Engineer: The target is an HPt domain-containing protein from a Saprospiraceae bacterium, possibly just one domain of it.

Target sequence: MEILIDLKLIREIVFRDDQLLKEMLDEWIQDSDLKMNAILEMVKANHTERLFNKIHELKTNFSMIHCPQGIQSCEQIIGFIERQDALDTLELNQLKLILSNVKKQLLNQIEHIK

Starting minibinder, 68 residues: MSEAEEEEEEEEEEGSESDEVDRFEAIGEFIEQQLKKLESRGGDEEAKKKIEIYKAVLENLRKKIAKL

Backbone model:
Amino acid sequence: MEILIDLKLIREIVFRDDQLLKEMLDEWIQDSDLKMNAILEMVKANHTERLFNKIHELKTNFSMIHCPQGIQSCEQIIGFIERQDALDTLELNQLKLILSNVKKQLLNQIEHIK
Amino acid sequence: MSEAEEEEEEEEEEGSESDEVDRFEAIGEFIEQQLKKLESRGGDEEAKKKIEIYKAVLENLRKKIAKL
């Protein structure tokens, strides 16, 4: 499955400043990692309300870079929580894999910034 | 007349220009979160520079949303 990202709007709002773009993408990566780790801990601790909020925060991160696969993965997990359905490792592993792929793509783009 | 019909119309509108609004708002929300982190640390010159830059980006973003 191809994981898609689109940075056009981010480039537009950072005044076409490549160094600012690099800083924002570096912050995106660090912040998203922290959010993913928090999600995994909240699942283990059965902190459902905090989990719901943190998933919405990560969904915002995927929306920022326009990654539909990440948005959809977050929406699926939100749906399980809203229905009070059991959340298993399959959905979390899918989210982790999507984030890992996006981070690789972003690091590649950062590498090409001069 | 139902809420379902209004939701259909709203989704259609959001499927065009509101998608861009949603994307800009997500960028803005992310930047606001980063500003909170930077402002809570305070003190160092790099953080102060980033805060000023991020505030300028937010203002630019809000202007772009207002035009949509």

How does this design sit?

Analyst: Every structure and outcome here is computed, and none has been measured. I'll mark target residues as the target's; all others belong to the binder.

Two binder helices meet a mostly helical surface. On helix 1, Phe24, Ile27 and Ile31 cover a hydrophobic patch formed by target Leu9, Ile10, Ile13, Met24 and Met64. Phe30 lies among target Glu27, Trp28, Asp31, Asn61 and Met64. On helix 2, Ile53 meets target Leu20, while Val57 and Leu61 rest on target Ile13. Lys37, Lys50 and Lys64 form salt bridges with target Asp31, Glu27 and Glu12, respectively.

Engineer: Sort p.Glu20Gln into a bin: stronger binder, weaker binder or no change.

Analyst: No real change is predicted, so the template, our best design so far, stays. This helix 1 position leans on target Leu9 as either acid or amide, suggesting its charge matters little.

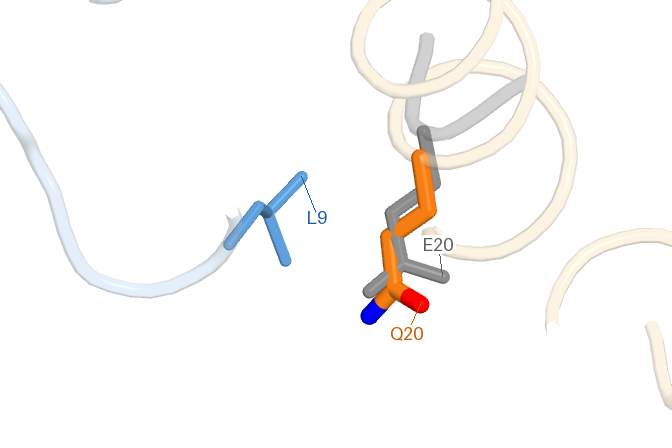
The p.Glu20Gln edit beside target Leu9, with the old side chain gray, the new one orange and the target blue. Here and below, any dashes link polar atoms that lie close in one sampled model; the discussion ignores those that don't recur across predictions.

Engineer: Give me a call on p.Lys50Pro: keep, cut or indifferent?

Analyst: Cut; predicted binding worsens. The salt bridge from helix 2 to target Glu27 disappears, and proline makes no lasting contact in its place. Lacking a backbone amide hydrogen, it may also disturb the helix. Elsewhere, Glu20 ends up near the like-charged target Glu12.

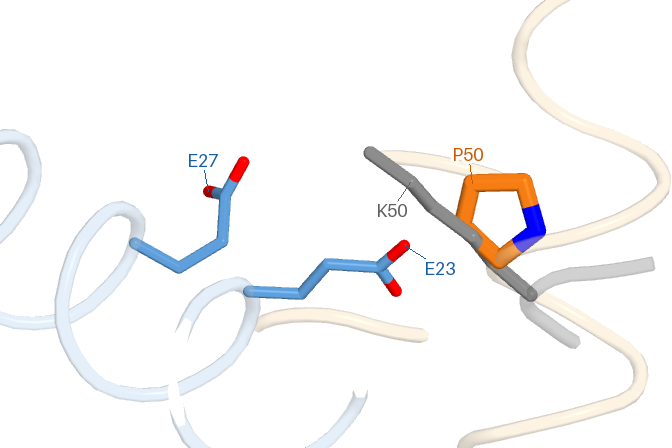
The p.Lys50Pro edit with target Glu23 and Glu27.

Engineer: What's the likely effect of p.Arg23Leu with p.Gln34Arg?

Analyst: Likely a loss in predicted binding. On helix 1, Leu23 keeps target Leu9 but trades target His66 for Ser63 and Met64. Gln34 only grazes target Glu27 and Asp31, whereas Arg34 forms a salt bridge with target Glu23. Phe30 gains target Met24, but Glu20, Ala26 and Ile27 all lose packing, which may outweigh the gains.

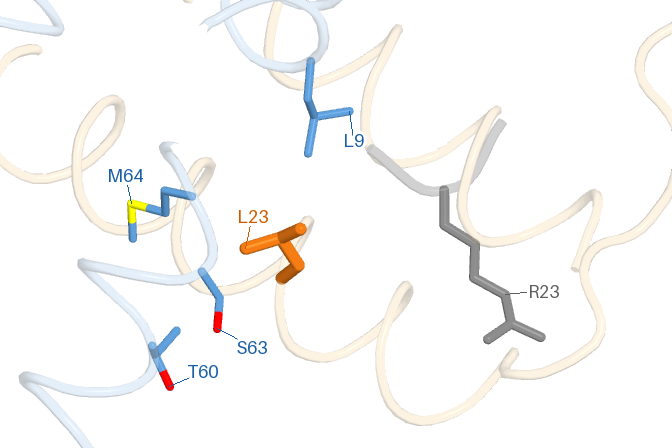
The p.Arg23Leu edit with target Leu9, Thr60, Ser63 and Met64, the old binder overlaid on the new pose.

Engineer: Is the mutant with p.Ala26Met, p.Ile27Met and p.Ala56Arg bad news for binding?

Analyst: Yes, it's predicted to be. Met26 adds target Thr60 to its contact with target Ser63, Met27 keeps isoleucine's hydrophobic partners, and position 56 still only brushes target Phe15. These contacts don't explain the decline.

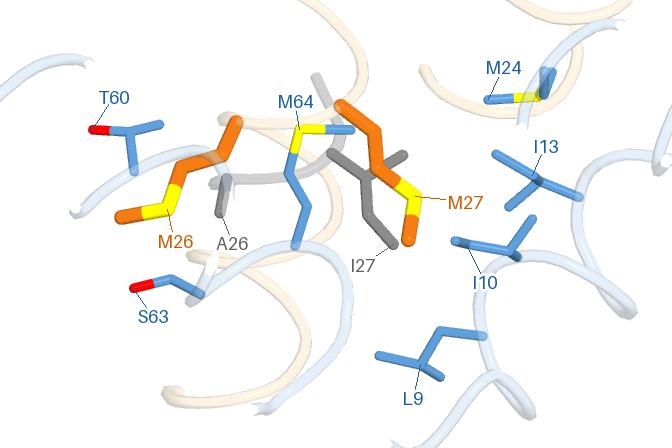
The p.Ile27Met and p.Ala26Met edits with target Leu9, Ile10, Ile13, Thr60, Ser63 and Met64.

Engineer: Which bin for p.Ile27Val: stronger, weaker or unchanged?

Analyst: A weaker binder, by prediction. Valine is a carbon shorter and no longer reaches target Ile10. Glu20 and Arg23 also come away from target Leu9, and Leu61 from target Ile13. Isoleucine's fit in this patch may help seat both helices.

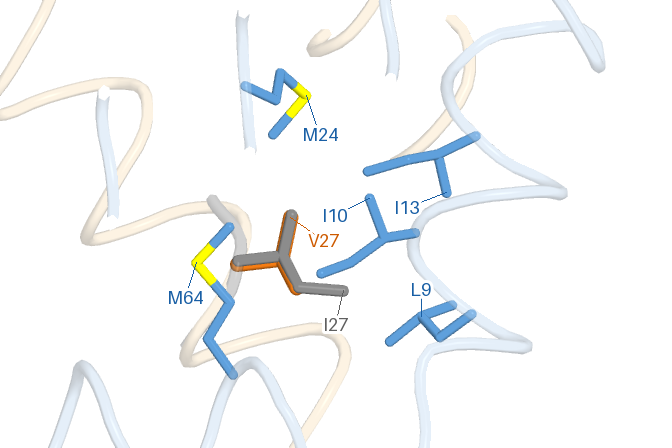
The p.Ile27Val edit with target Leu9, Ile10, Ile13, Met24 and Met64.

Engineer: Keep, cut or indifferent on p.Phe24Lys plus p.Ala26Trp?

Analyst: Cut; computed binding worsens sharply. In the template, Phe24 covers target Leu9 and Ile13, and Ala26 sits against target Ser63. The mutant can't be placed reliably. A charge on the hydrophobic patch, a bulky ring in alanine's space, or both could be responsible.

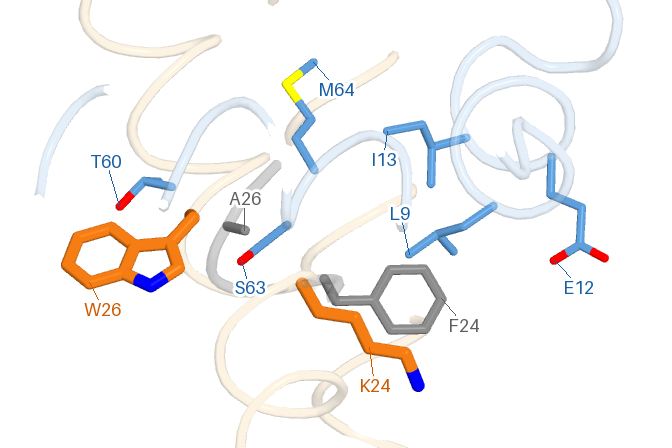
The p.Ala26Trp and p.Phe24Lys edits with target Leu9, Ile13, Thr60 and Ser63.

Engineer: What should I expect from p.Phe24Gln, p.Ala26Met and p.Ile53Val?

Analyst: A loss in binding is expected. The mutant's placement is uncertain, so I can't describe new contacts. Glutamine may suit target Leu9 and Ile13 poorly, but the larger residue by target Ser63 or the shorter one by target Leu20 could also contribute.

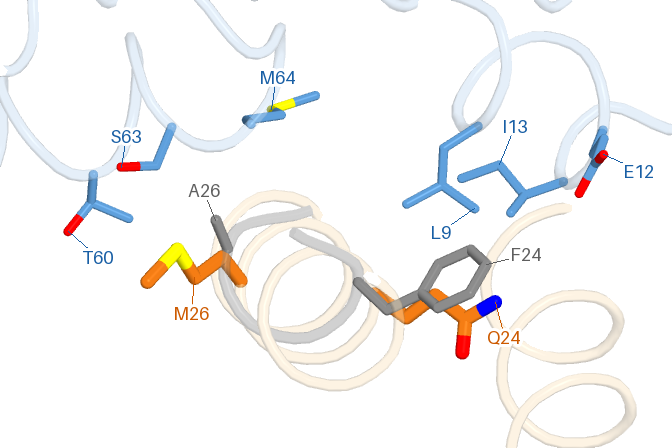
The p.Ala26Met and p.Phe24Gln edits with target Leu9, Ile13, Thr60 and Ser63.

Engineer: Is p.Ile31Val with p.Gln34Glu bad news?

Analyst: Yes, modelled binding falls. Val31 scarcely reaches target Met24, which isoleucine rests against. Glu34 contacts target Glu27 but brings negative charge close to it and to target Asp31. Lost packing and repulsion are both plausible causes.

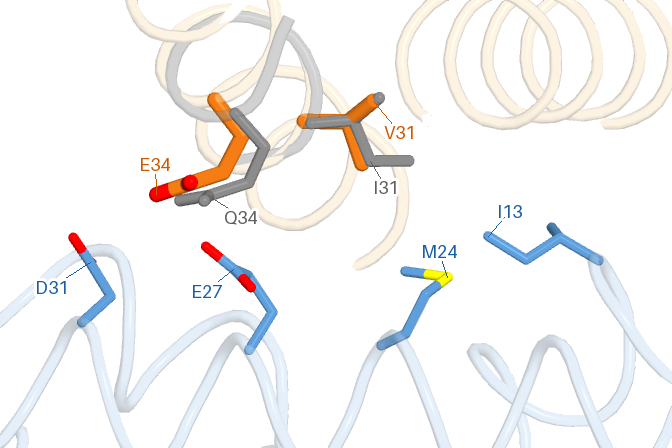
The p.Gln34Glu and p.Ile31Val edits with target Ile13, Met24, Glu27 and Asp31.

Engineer: Sort p.Phe30Ser: stronger, weaker or no change?

Analyst: Predicted to be much weaker, with no dependable binding arrangement. Phenylalanine spans the site around target Trp28, Asn61 and Met64. Small, polar serine can't fill that space, which suggests the ring anchors the template's pose.

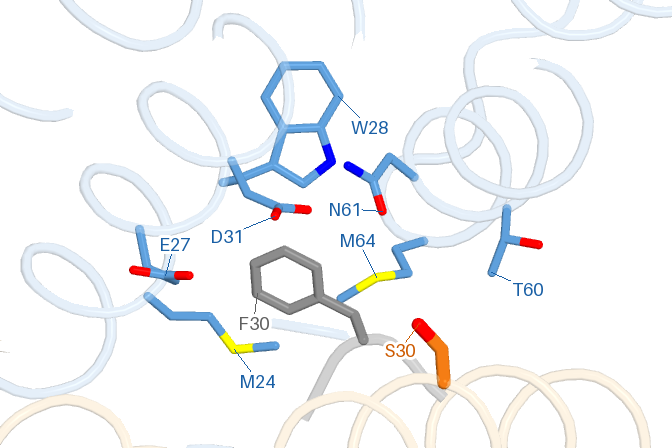
The p.Phe30Ser edit with target Glu27, Trp28, Asp31, Asn61 and Met64.

Engineer: Your call on p.Glu20His with p.Arg23Asn?

Analyst: Cut; predicted binding worsens. His20 only skims target Leu9. Asn23 keeps target Leu9 and His66 and adds a hydrogen bond to the latter. The looser contact at position 20 may matter, but the edits can't be separated. An extra hydrogen bond doesn't guarantee a gain.

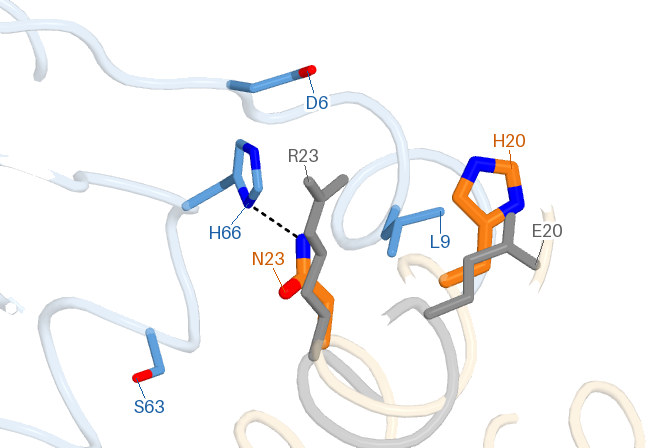
The p.Arg23Asn and p.Glu20His edits with target Asp6, Leu9, Ser63 and His66.

Engineer: What's the likely effect of p.Tyr54His?

Analyst: Likely a gain in predicted binding, and this mutant becomes the template. On helix 2, tyrosine hardly touches target Met24 and Glu27. The smaller histidine forms a hydrogen bond with that glutamate, probably because its ring places a donor where the carboxylate can use it.

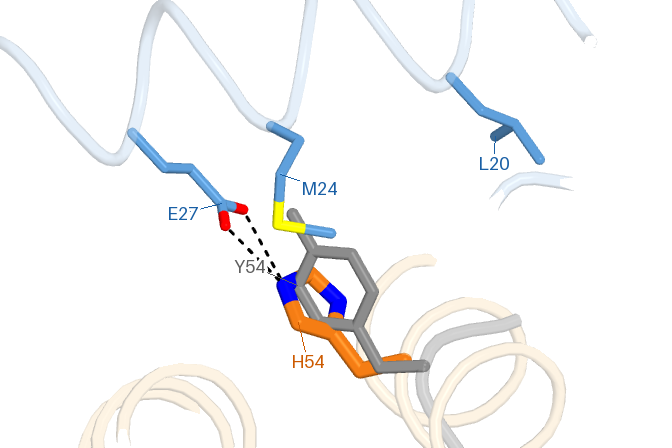
The p.Tyr54His edit with target Leu20, Met24 and Glu27.

Engineer: Is p.Ala56Gly bad news for binding?

Analyst: Yes, according to the prediction. Both residues merely graze target Phe15, so the contacts offer no explanation. Glycine's flexibility may make helix 2 less stable.

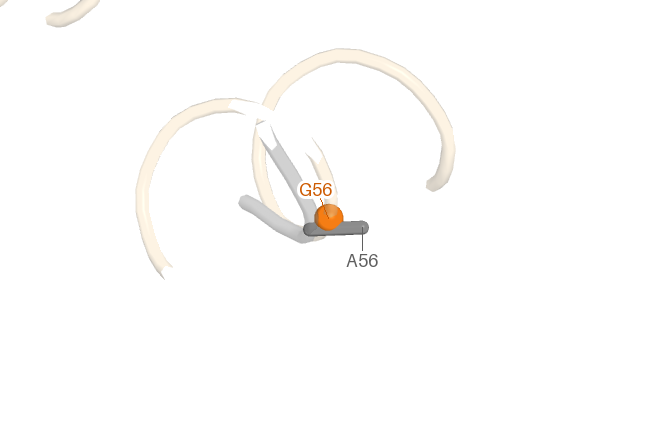
The p.Ala56Gly edit, with no target residue near enough to draw.

Engineer: Which bin for p.Ala26Leu, p.Phe30Arg and p.Asn60Ser together?

Analyst: No real change in computed binding, so the template stays. The pose is different, though. Position 26 loses target Ser63 and Met64, and position 30 leaves the target Trp28 site for target Phe15. Asn60 in the template touches that phenylalanine and hydrogen-bonds to the backbone of target Ile13; Ser60 just brushes target Met24, Glu27 and Met64. None of this shows that arginine fits Phe30's site.

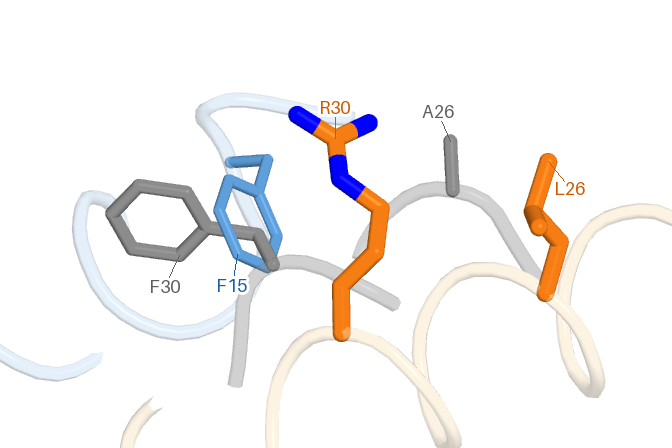
The p.Phe30Arg and p.Ala26Leu edits with target Phe15, the old binder overlaid on the new pose.

Engineer: Keep, cut or indifferent on p.Leu61Pro?

Analyst: Cut; predicted binding drops steeply. Proline still touches target Ile13, and Asn60 gains packing there, but Lys64 loses its packing against target Glu12, as does Glu20 against target Leu9. Such modest shifts suggest the main cost is proline distorting helix 2.

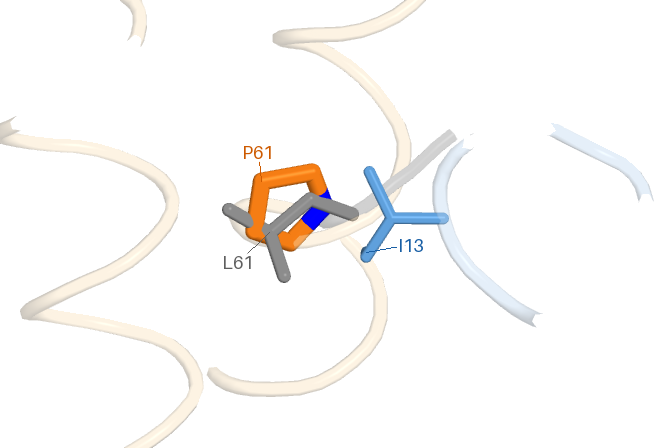
The p.Leu61Pro edit with target Ile13.

Engineer: What's likely with p.Ile53Asn plus p.Leu61Thr?

Analyst: A predicted gain in binding, and both edits enter the template. Asn53 keeps the contact with target Leu20, while Thr61 retains only a light touch on target Ile13. New packing appears elsewhere: Ala26 with target Thr60, Gln34 with target Glu27, and Lys50 with target Glu23. These more polar residues may let the binder settle differently, though neither can be credited alone.

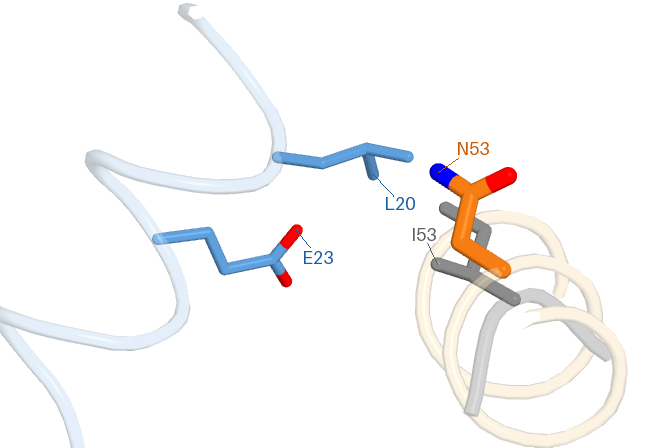
The p.Ile53Asn edit with target Leu20 and Glu23.

Engineer: Is p.Glu20Met with p.Phe30Arg bad news?

Analyst: Yes, predicted binding is far weaker, and no trustworthy pose emerges. Glu20 only skims target Leu9 in this template, whereas Phe30 nestles against target Met24, Trp28 and Met64. Given the serine result, losing the ring is my main suspect, although this mutant doesn't isolate it.

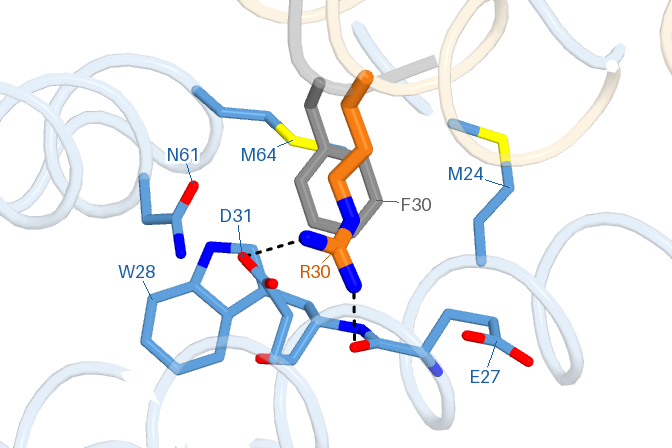
The p.Phe30Arg edit with target Met24, Glu27, Trp28, Asp31, Asn61 and Met64.

Engineer: Sort p.Glu11Ala: stronger, weaker or no change?

Analyst: No appreciable change is predicted, and the template stays. Position 11 lies in a loop, where neither side chain holds a contact with the target.

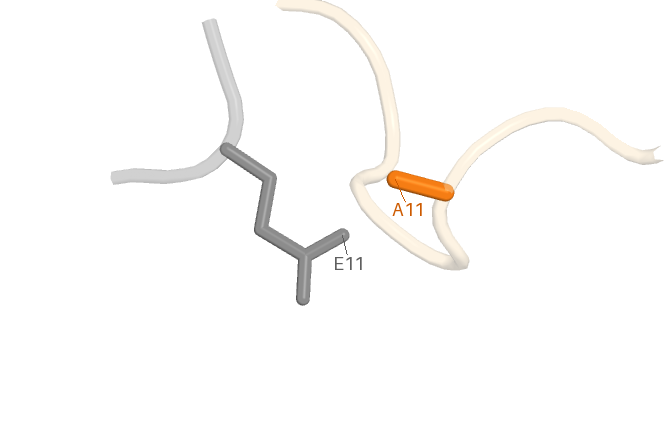
The p.Glu11Ala edit, the old binder overlaid on the new pose, with no target residue near enough to draw.

Engineer: Give me a call on p.Arg23Leu with p.Gln34His.

Analyst: Cut; modelled binding is much worse. Arg23 in this template forms a salt bridge with target Asp6 and touches target His66. Leucine gives up both and moves onto target Ser63 and Met64, while Ala26 loses those partners and target Thr60. His34 adds a hydrogen bond to target Glu27, apparently not enough. Both Leu23 mutants lose Ala26 packing, so leucine may displace its neighbor, but neither tests it alone.

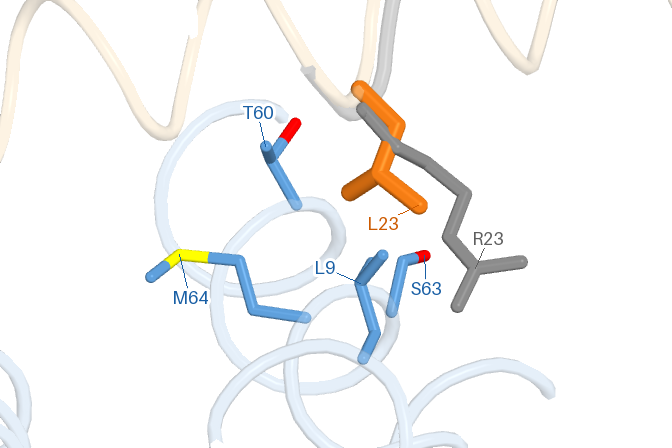
The p.Arg23Leu edit with target Leu9, Thr60, Ser63 and Met64, the old binder overlaid on the new pose.

Engineer: What's the likely effect of p.Glu7Lys, p.Phe24Leu and p.Val57Ile?

Analyst: Likely a gain in computed binding, and all three join the template. Ile57 keeps target Ile13 and Val14 and, with its extra carbon, reaches target Met24. Leu24 holds target Leu9 but releases target Ile13. Loop position 7 has no stable contact either way. Meanwhile, Ala56 settles against target Phe15, and Ile27 loses target Leu9. Fuller packing by helix 2 may explain the gain, but no edit is isolated.

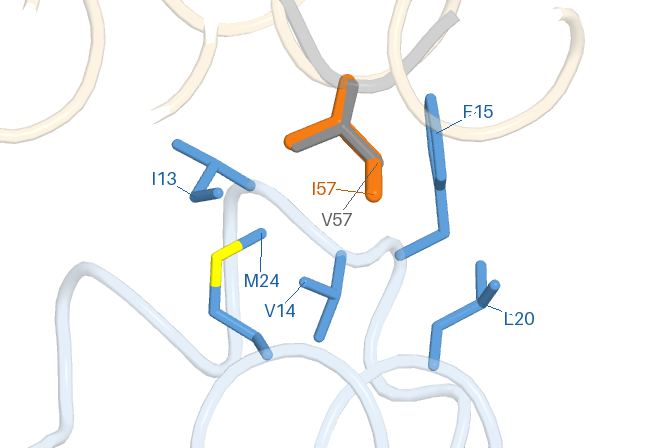
The p.Val57Ile edit with target Ile13, Val14, Phe15, Leu20 and Met24.

Engineer: Which design is best overall?

Analyst: That one, carrying p.Glu7Lys, p.Phe24Leu, p.Ile53Asn, p.Tyr54His, p.Val57Ile and p.Leu61Thr. It is predicted to bind far better than the starting design, and its interface is modelled with confidence.

Final sequence: MSEAEEKEEEEEEEGSESDEVDRLEAIGEFIEQQLKKLESRGGDEEAKKKIENHKAILENTRKKIAKL

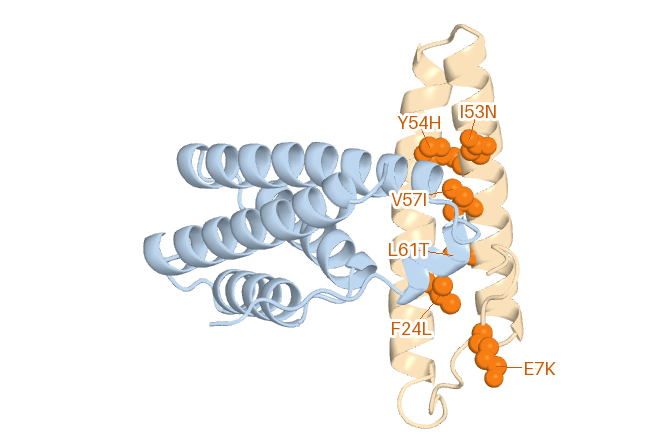
The whole final complex, with the target pale blue, the binder pale orange and side chains that differ from the start as orange spheres.

Engineer: So what does this target want from a binder?

Analyst: The predictions favor a hydrophobic center on two intact helices. That means phenylalanine at 30 against target Trp28 and Met64, and isoleucine at 27 reaching target Ile10. The best design also has Ile31 on target Met24, Leu24 on target Leu9, and Ile57 across target Ile13, Val14 and Met24. Small alanines suit position 26, by target Ser63, and position 56, by target Phe15.

Around that center they favor polar partners, most clearly His54 donating a hydrogen bond to target Glu27. The best design keeps Arg23 by target His66, Gln33 by target Lys35 and Asn60 on the backbone of target Glu12 and Ile13, with Lys37 and Lys64 paired to target Asp31 and Glu12. Positions 53 and 61 can be polar, at least together.

They disfavor removing the ring at 30, shortening Ile27, and putting proline at 50 or 61 or glycine at 56. Less certainly, since the evidence comes from combined edits, they also disfavor leucine at 23, polar residues at 24, bulk at 26 and an acid at 34 facing target Glu27 and Asp31.